# Fitting a nanobody to a thioredoxin surface

A cysteine, the first of the two in a CGTC motif, is the landmark of this site on a thioredoxin family protein from Bacillales. The binder is a nanobody, numbered sequentially along its chain.

Target sequence: MNEWTKEQFLKRLEKGDSGTLYLYTPLCGTCKVAGKMVEVLHEMFPKLSMGKADVNYLPDLAGKFQIESVPCLLLFKNGEVIEKIYAFYSVPFLYEKLTSL

Starting nanobody: QVQLVESGGGLVQPGGSLRLSCAASGFTFDKSIMNWVRQPPGKGLEWVSGIAIRPGISVYADSVEGRFTIIRDNDKKMVYLQMTSLKTEDTAVYYCAKDKAIFGENFQSYFDHEGQGTQVTVSS

The two are predicted to dock like this:
Amino acid sequence: MNEWTKEQFLKRLEKGDSGTLYLYTPLCGTCKVAGKMVEVLHEMFPKLSMGKADVNYLPDLAGKFQIESVPCLLLFKNGEVIEKIYAFYSVPFLYEKLTSL
Amino acid sequence: QVQLVESGGGLVQPGGSLRLSCAASGFTFDKSIMNWVRQPPGKGLEWVSGIAIRPGISVYADSVEGRFTIIRDNDKKMVYLQMTSLKTEDTAVYYCAKDKAIFGENFQSYFDHEGQGTQVTVSS
Repeated sequence: MNEWTKEQFLKRLEKGDSGTLYLYTPLCGTCKVAGKMVEVLHEMFPKLSMGKADVNYLPDLAGKFQIESVPCLLLFKNGEVIEKIYAFYSVPFLYEKLTSL
Repeated sequence: QVQLVESGGGLVQPGGSLRLSCAASGFTFDKSIMNWVRQPPGKGLEWVSGIAIRPGISVYADSVEGRFTIIRDNDKKMVYLQMTSLKTEDTAVYYCAKDKAIFGENFQSYFDHEGQGTQVTVSS
């Protein structure tokens, strides 16, 4: 899964893309597990725009979308952020979320 | 009420083995990423390992990979840490923790540990 800058993410929203942005920090142990779960989903949804970012480099976006914690999965559909997921639960749970995109 | 009760710690010689246990209650255990964290003497918390539920994806800190195994039993609401080839630097209080949903304004990670922990001492 590719690392995105703020500009790369915003450009995908401008294009009307659907997909996810995975937000993490390097010092977050839970993020290592959640990140592997999202990589499994990336293999399952090759047509979705899926990227990741260290939230420390995205303070403006964190404020705009009211990101309160990591790990966080932002879901966007047709260029619009529609959901924030903080509790990842399981791969099947996340799979169901992504099928609606 | 979230309750996490750690046990199985003790005094062990270098190269020895221990199995830590964590009994969980008061939350939806079978929907949570579970973690082990440790606090060495005079230091802050250090993440050790985490495990998802389905699939059972496990991840380890570099310092323990190949020596420690995280295991979960969803029916019994238990998490285990099987430790082998223990070293003196593994000496710490070990806590289990569920996934953390809340950070401070500067996006620092915090583990939400609820238990008293279990002491592991590795010494000759």

Structures and outcomes here are computed, not measured, with each effect judged from a predicted interface.

That cysteine, target C28, lies just before a helix carrying T30, K32, V33, K36 and M37. Binder I33, W47, A52, I57 and V59 cover this helix. To one side, binder residues 53 to 55 meet target Y89 to V91; to the other, the binder's CDR3 loop reaches the target loop around E68.

## Round 1

We begin with G50L/A101F/F103L/F111W. Binder F103 lies against target S69 and V70 and shares a backbone hydrogen bond with E68; the other three only graze the target.

The variant is predicted to hold the target far less firmly, with no reliable placement. Three side chains grow at once, so crowding is plausible. The starting design remains the running best.

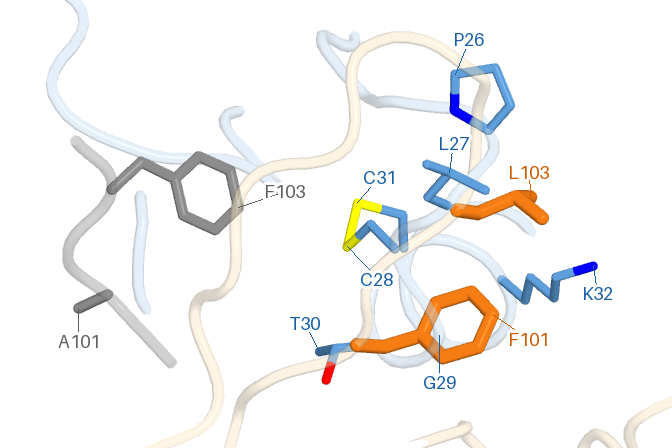
F103L and A101F on the earlier pose, with old side chains gray, new ones orange and target residues P26 to K32 blue. Each close-up shows one of several predicted models, with close polar atoms joined by dashes; the discussion ignores those that don't recur across predictions.

## Round 2

Next comes I53P/I102Y/G104L. Binder I53 rests on target Y89 and S90, binder I102 brushes target E68, and binder G104 has no consistent partner.

Predicted binding is much higher, and this becomes the running best. The proline keeps the same neighbours. The tyrosine covers target L27 and C28 and hydrogen-bonds to the backbones of L27 and V70. The leucine settles against target V55 and I67 to V70, pairing backbones with E68. CDR3 probably gains by burying nonpolar surface around these bonds, though no edit is tested alone.

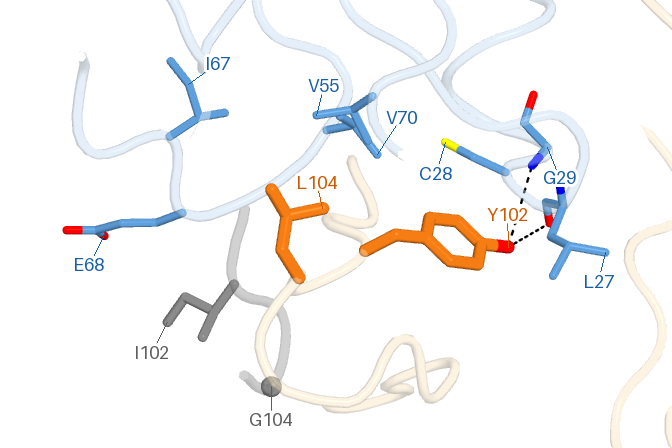
I102Y and G104L near target L27, C28, V55 and E68, with the old binder laid onto the new pose.

## Round 3

In A52R/R54K/F103V, the outgoing alanine touches target M37, the arginine pairs backbones with target V91, and the phenylalanine leans on target S69.

The modelled complex appears far less stable than the running best, and its geometry is uncertain. A long, charged arginine may fit poorly against the methionine.

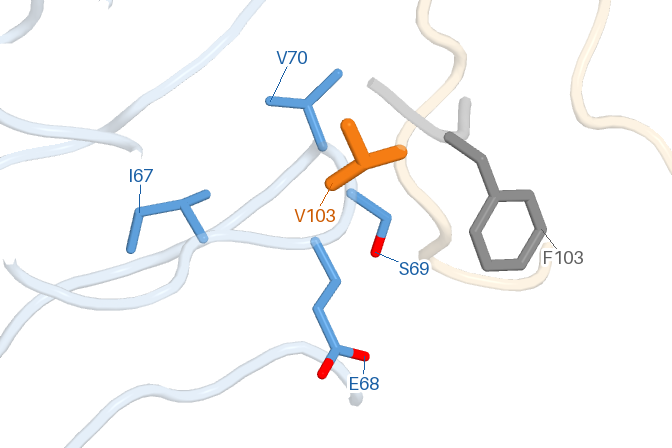
F103V on the earlier pose, beside target I67 to V70.

## Round 4

The edits are I51L/I57Y/F107T. Binder I57 lies across target K36 and M37, while the other two positions skim target V33 and N56, respectively.

The predicted outcome is a loss of affinity. The tyrosine keeps target K36 and reaches V40 and V91 but leaves M37, and the threonine makes no lasting contact. Uncovering the methionine may cost more than the added reach returns.

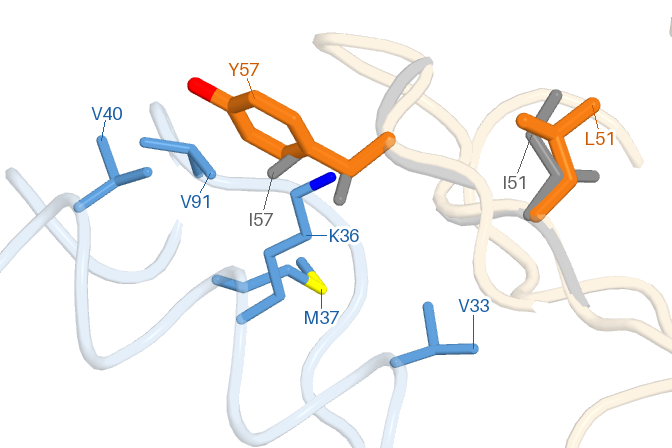
I57Y and I51L with target V33, K36, M37, V40 and V91.

## Round 5

G50T/P53L/L104F replaces a glycine just touching target V33, the proline on target Y89 and S90, and the leucine against target V55 and I67 to V70.

All told, this variant is expected to bind far more weakly. There is no trustworthy pose, so contacts cannot tell us why, although both variants that enlarge binder G50 end this way.

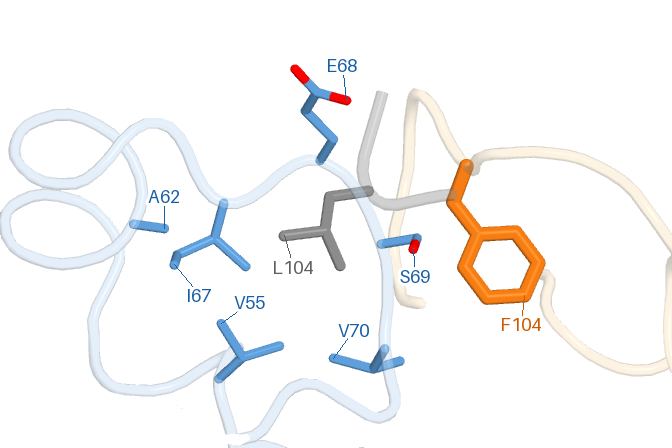
L104F with target V55, A62 and I67 to V70.

## Round 6

R54E/V59E/K100G/F103K rearranges charge. Binder R54 and K100 make backbone hydrogen bonds to target V91 and T30, respectively. The valine sits on target K32, V33 and K36, and the phenylalanine on target S69.

These edits raise predicted affinity sharply and are all carried forward. Binder E59 keeps the valine's packing and adds a salt bridge to target K36. Nearby, target K32 gains a backbone hydrogen bond with binder Y60 and a salt bridge with binder D62. Binder E54 retains its backbone bond and adds target P92. Matching acids to the helix's lysines is a likely contributor.

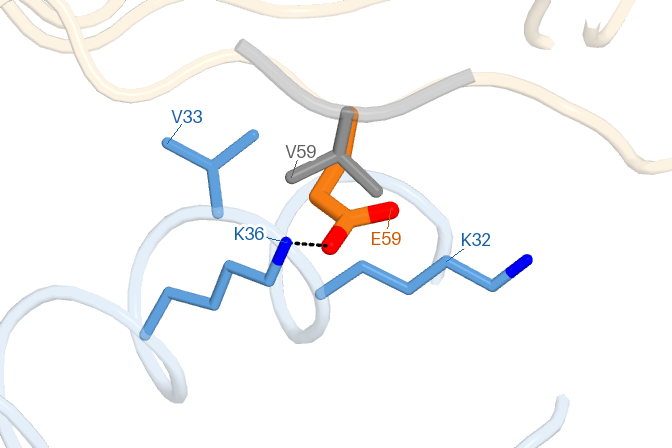
V59E with target K32, V33 and K36.

## Round 7

With K31W/N35S/A52S, we alter light contacts to target Y89 and T30, along with the alanine on target M37.

In the prediction, the binder holds the target about as firmly, and the edits are not kept. The tryptophan lies against target Y89, and both serines preserve the earlier contacts. A small polar side chain seems tolerable at binder position 52.

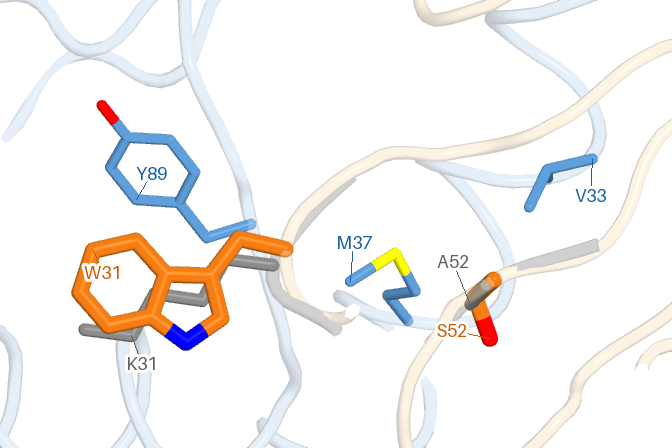
A52S and K31W with target V33, M37 and Y89.

## Round 8

Now take E54D/K103F/L104G. The glutamate engages target V91 and P92, the lysine grazes target E68 and S69, and the leucine fits against target V55, I67 and E68.

Computed binding is lower. The aspartate still bonds to the backbone of target V91 and the phenylalanine regains S69, but the glycine gives up the leucine's packing and backbone bond. That loss probably outweighs the hydrogen bonds gained elsewhere.

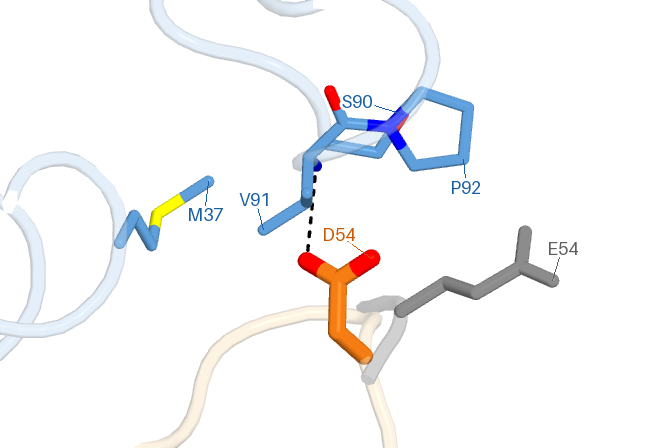
E54D with target M37, S90, V91 and P92.

## Round 9

E54D/L104F/F111R changes the same glutamate and leucine, plus binder F111, which just reaches target T30.

The predicted complex appears less stable than the running best. Binder F104 keeps only target V55, the arginine finds no steady partner, and binder E59 loses its salt bridge. The aspartate sits as in round 8. A looser grip on the target loop is one plausible cause.

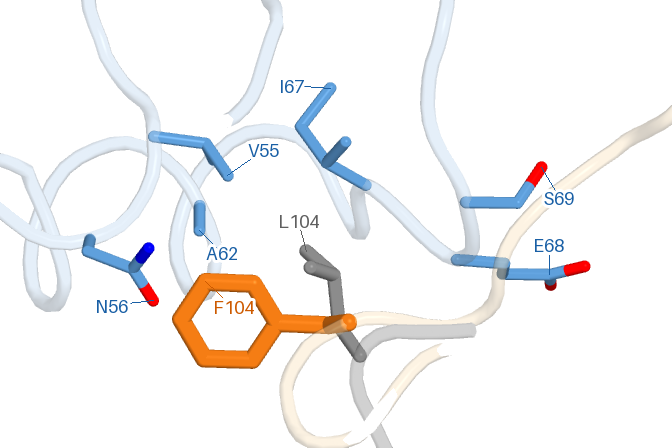
L104F with target V55, N56, A62 and I67 to S69.

## Round 10

In I51L/Y102H/F111L, the most engaged position is binder Y102, which spans target T25, L27, C28 and V70. The others brush target V33 and T30.

The prediction is a loss of affinity. Both leucines stay peripheral. The histidine preserves the backbone bond to target V70 but packs against C28 alone, suggesting that its smaller, more polar ring covers this patch less well.

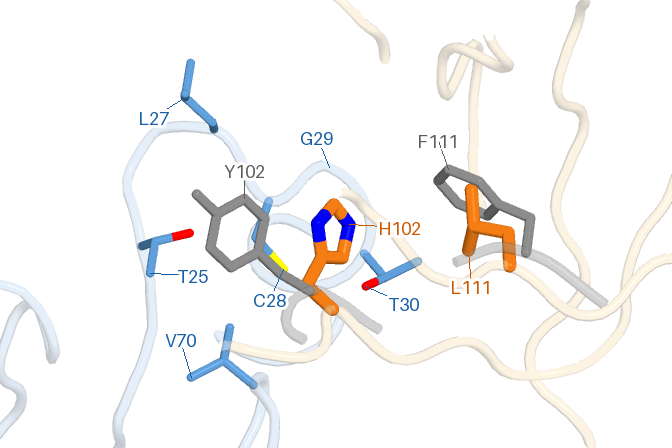
Y102H and F111L with target T25, L27, C28, T30 and V70.

## Round 11

A52I/E54V/A101Y/L104F ranges across the site. The old residues meet, in order, target M37; V91 and P92; the fringe of S69 to P71; and V55, I67 and E68.

Overall, the variant is modelled to bind more weakly. This time binder F104 keeps the leucine's contacts, so the trouble may lie elsewhere. The valine loses the bond to target V91, and while the isoleucine adds target V33, binder I57 comes off target M37.

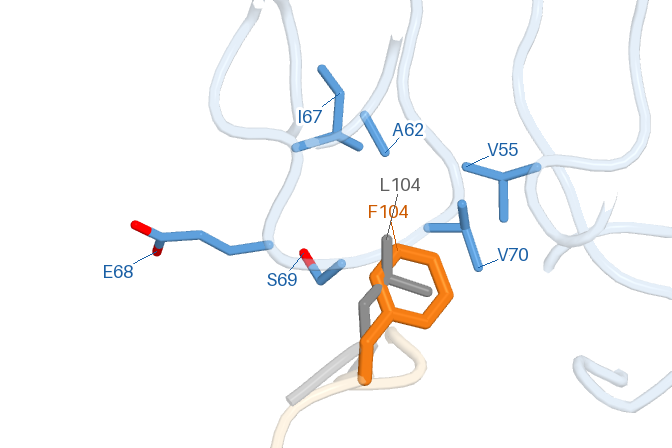
L104F among target V55, A62 and I67 to V70.

## Round 12

A52W/E105N/F111Y swaps the alanine on target M37 and two residues in glancing contact with target E68 and T30.

The combination lowers predicted affinity greatly. The tryptophan touches target V33, A34, M37 and F88, yet binder P53 leaves target Y89 and S90, and binder I33 leaves target V33. I suspect the large ring wedges its neighbours off the surface.

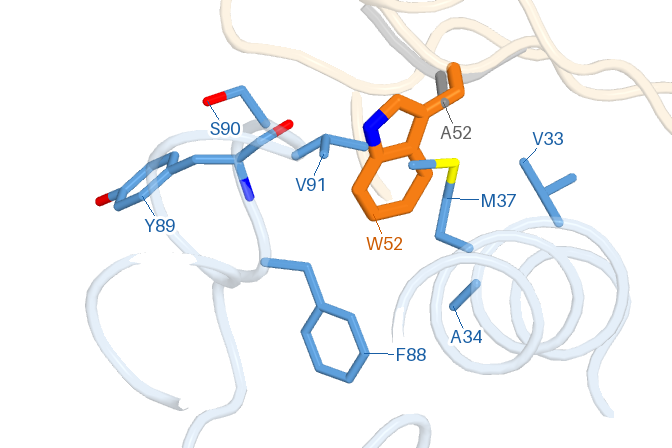
A52W with target V33, A34, M37 and F88 to V91.

## Round 13

S58A/E59V/L104G replaces a serine skimming target K36, the glutamate salt-bridged to that lysine, and the leucine on target V55, I67 and E68.

The binder is expected to hold the target less firmly. Valine still packs along the helix but cannot pair with a charge, and the bonds from binder Y60 and D62 to target K32 disappear. Binder F107 moves onto target V55 and S69, apparently without making up for those bonds and the missing leucine.

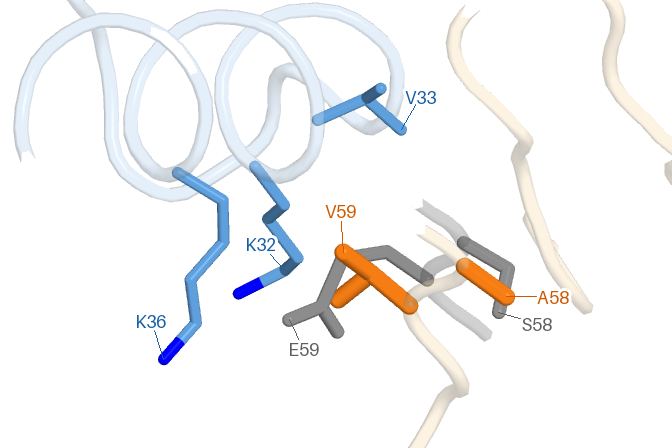
E59V and S58A with target K32, V33 and K36.

## Round 14

G100S/Y102V/L104G stays within CDR3. The glycine lightly touches target T30 and P71, the tyrosine covers the patch around target C28, and the leucine lies on target V55, I67 and E68.

Predicted binding is much lower. The serine hydrogen-bonds to target T30, but the valine misses T25 and L27, the leucine's contacts are gone, and target K32 again loses its bonds. Shrinking both large side chains together probably explains much of the drop.

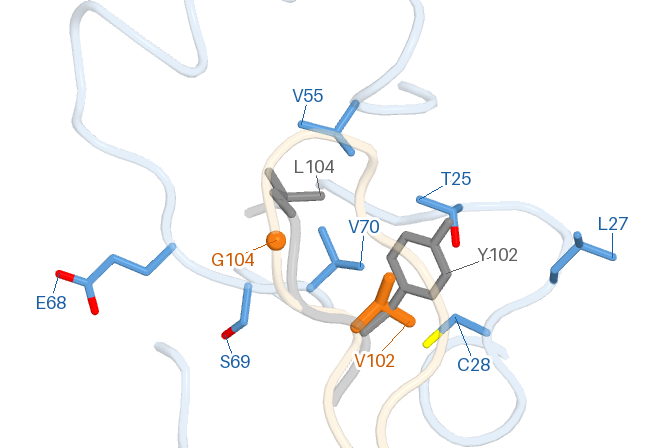
Y102V and L104G with target T25, L27, C28, V55 and E68 to V70.

## Round 15

I57L/G100S/Y102H/L104V revisits those three positions and adds the isoleucine on target K36 and M37.

The computed complex appears less stable than the running best. Most contacts survive: the leucine keeps both partners, the valine holds the target loop, and the histidine reaches target L27 and C28, though it no longer packs against T25 or V70. Several hydrogen bonds are even added, so the contacts explain this result poorly.

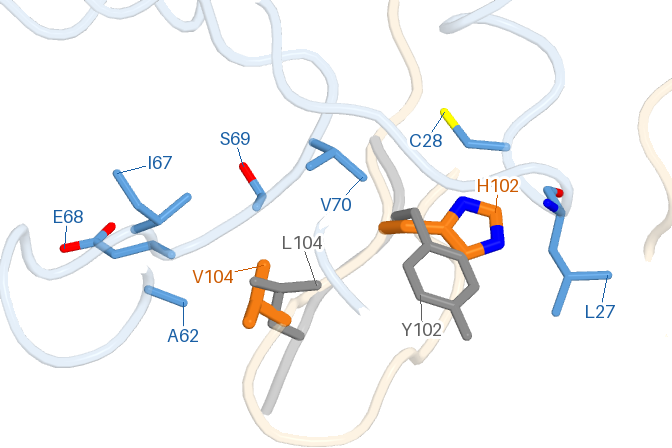
Y102H and L104V with target L27, C28 and I67 to V70.

## Round 16

In N35F/P53E/A101G, the outgoing proline rests on target Y89 and S90. The asparagine grazes target T30, and the alanine target S69 to P71.

A large loss of affinity is predicted. The phenylalanine takes up target T30 as binder I33 loses it. The new glutamate keeps only target S90, and neighbouring binder E54 lets go of target V91 and P92. Either disturbance could be responsible.

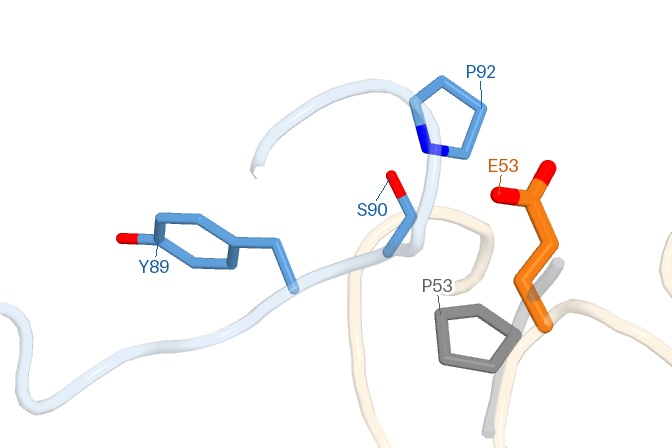
P53E with target Y89, S90 and P92.

## Round 17

The edits are S32Y/E54D/F111Y. The serine has no regular target contact, the glutamate engages target V91 and P92, and the phenylalanine brushes target T30.

All told, the variant is predicted to bind more strongly and becomes the running best. Binder Y32 now lies against target Y89, the aspartate meets target S90 and bonds to the backbone of V91, and binder S58 gains a backbone hydrogen bond to target K36. The new aromatic contact is an attractive explanation, since the other two edits also occur in losing variants, but it is not isolated.

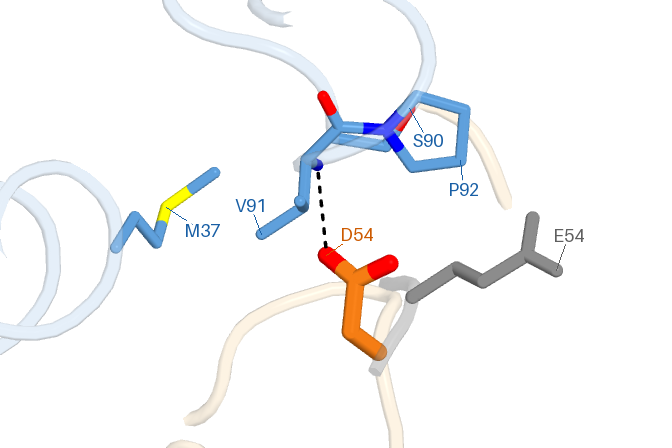
E54D beside target M37 and S90 to P92.

## What this target asks of a binder

The overall best combines the edits of rounds 2, 6 and 17. Its interface is confidently modelled, and its predicted binding is far stronger than at the start.

Final nanobody: QVQLVESGGGLVQPGGSLRLSCAASGFTFDKYIMNWVRQPPGKGLEWVSGIAPDPGISEYADSVEGRFTIIRDNDKKMVYLQMTSLKTEDTAVYYCAKDGAYKLENFQSYYDHEGQGTQVTVSS

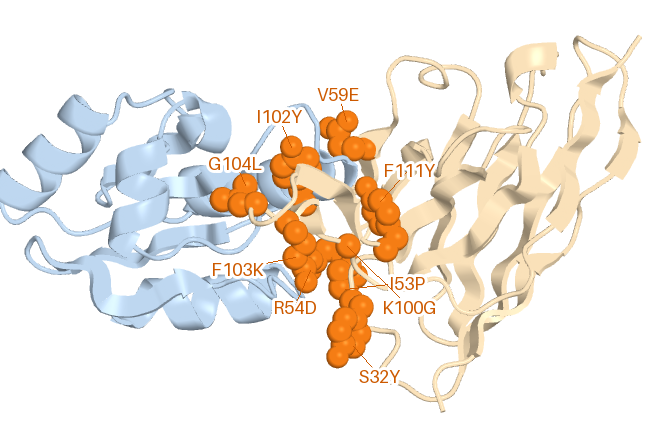
The final complex, with the target pale blue, the binder pale orange and side chains that differ from the start as orange spheres.

The predictions favor two CDR3 anchors that combine packing with backbone pairing: tyrosine at binder 102 over target C28 and V70, and leucine at binder 104 against target V55, I67 and E68. Along the helix, they favor nonpolar cover from binder I33, W47 and I57, a small residue at binder 52 beside target M37, and acids at binder 59 and 62 facing the lysines. Around target Y89, they favor tyrosine at binder 32 and proline at 53, with a residue at 54 that hydrogen-bonds to the backbone of target V91.

They argue against bulk at binder 50 or 52, leucine or glutamate at 53, and replacing either anchor. Because edits always come in groups, these preferences are inferences, but together they suggest that a new contact is worth little if it displaces the ones around it.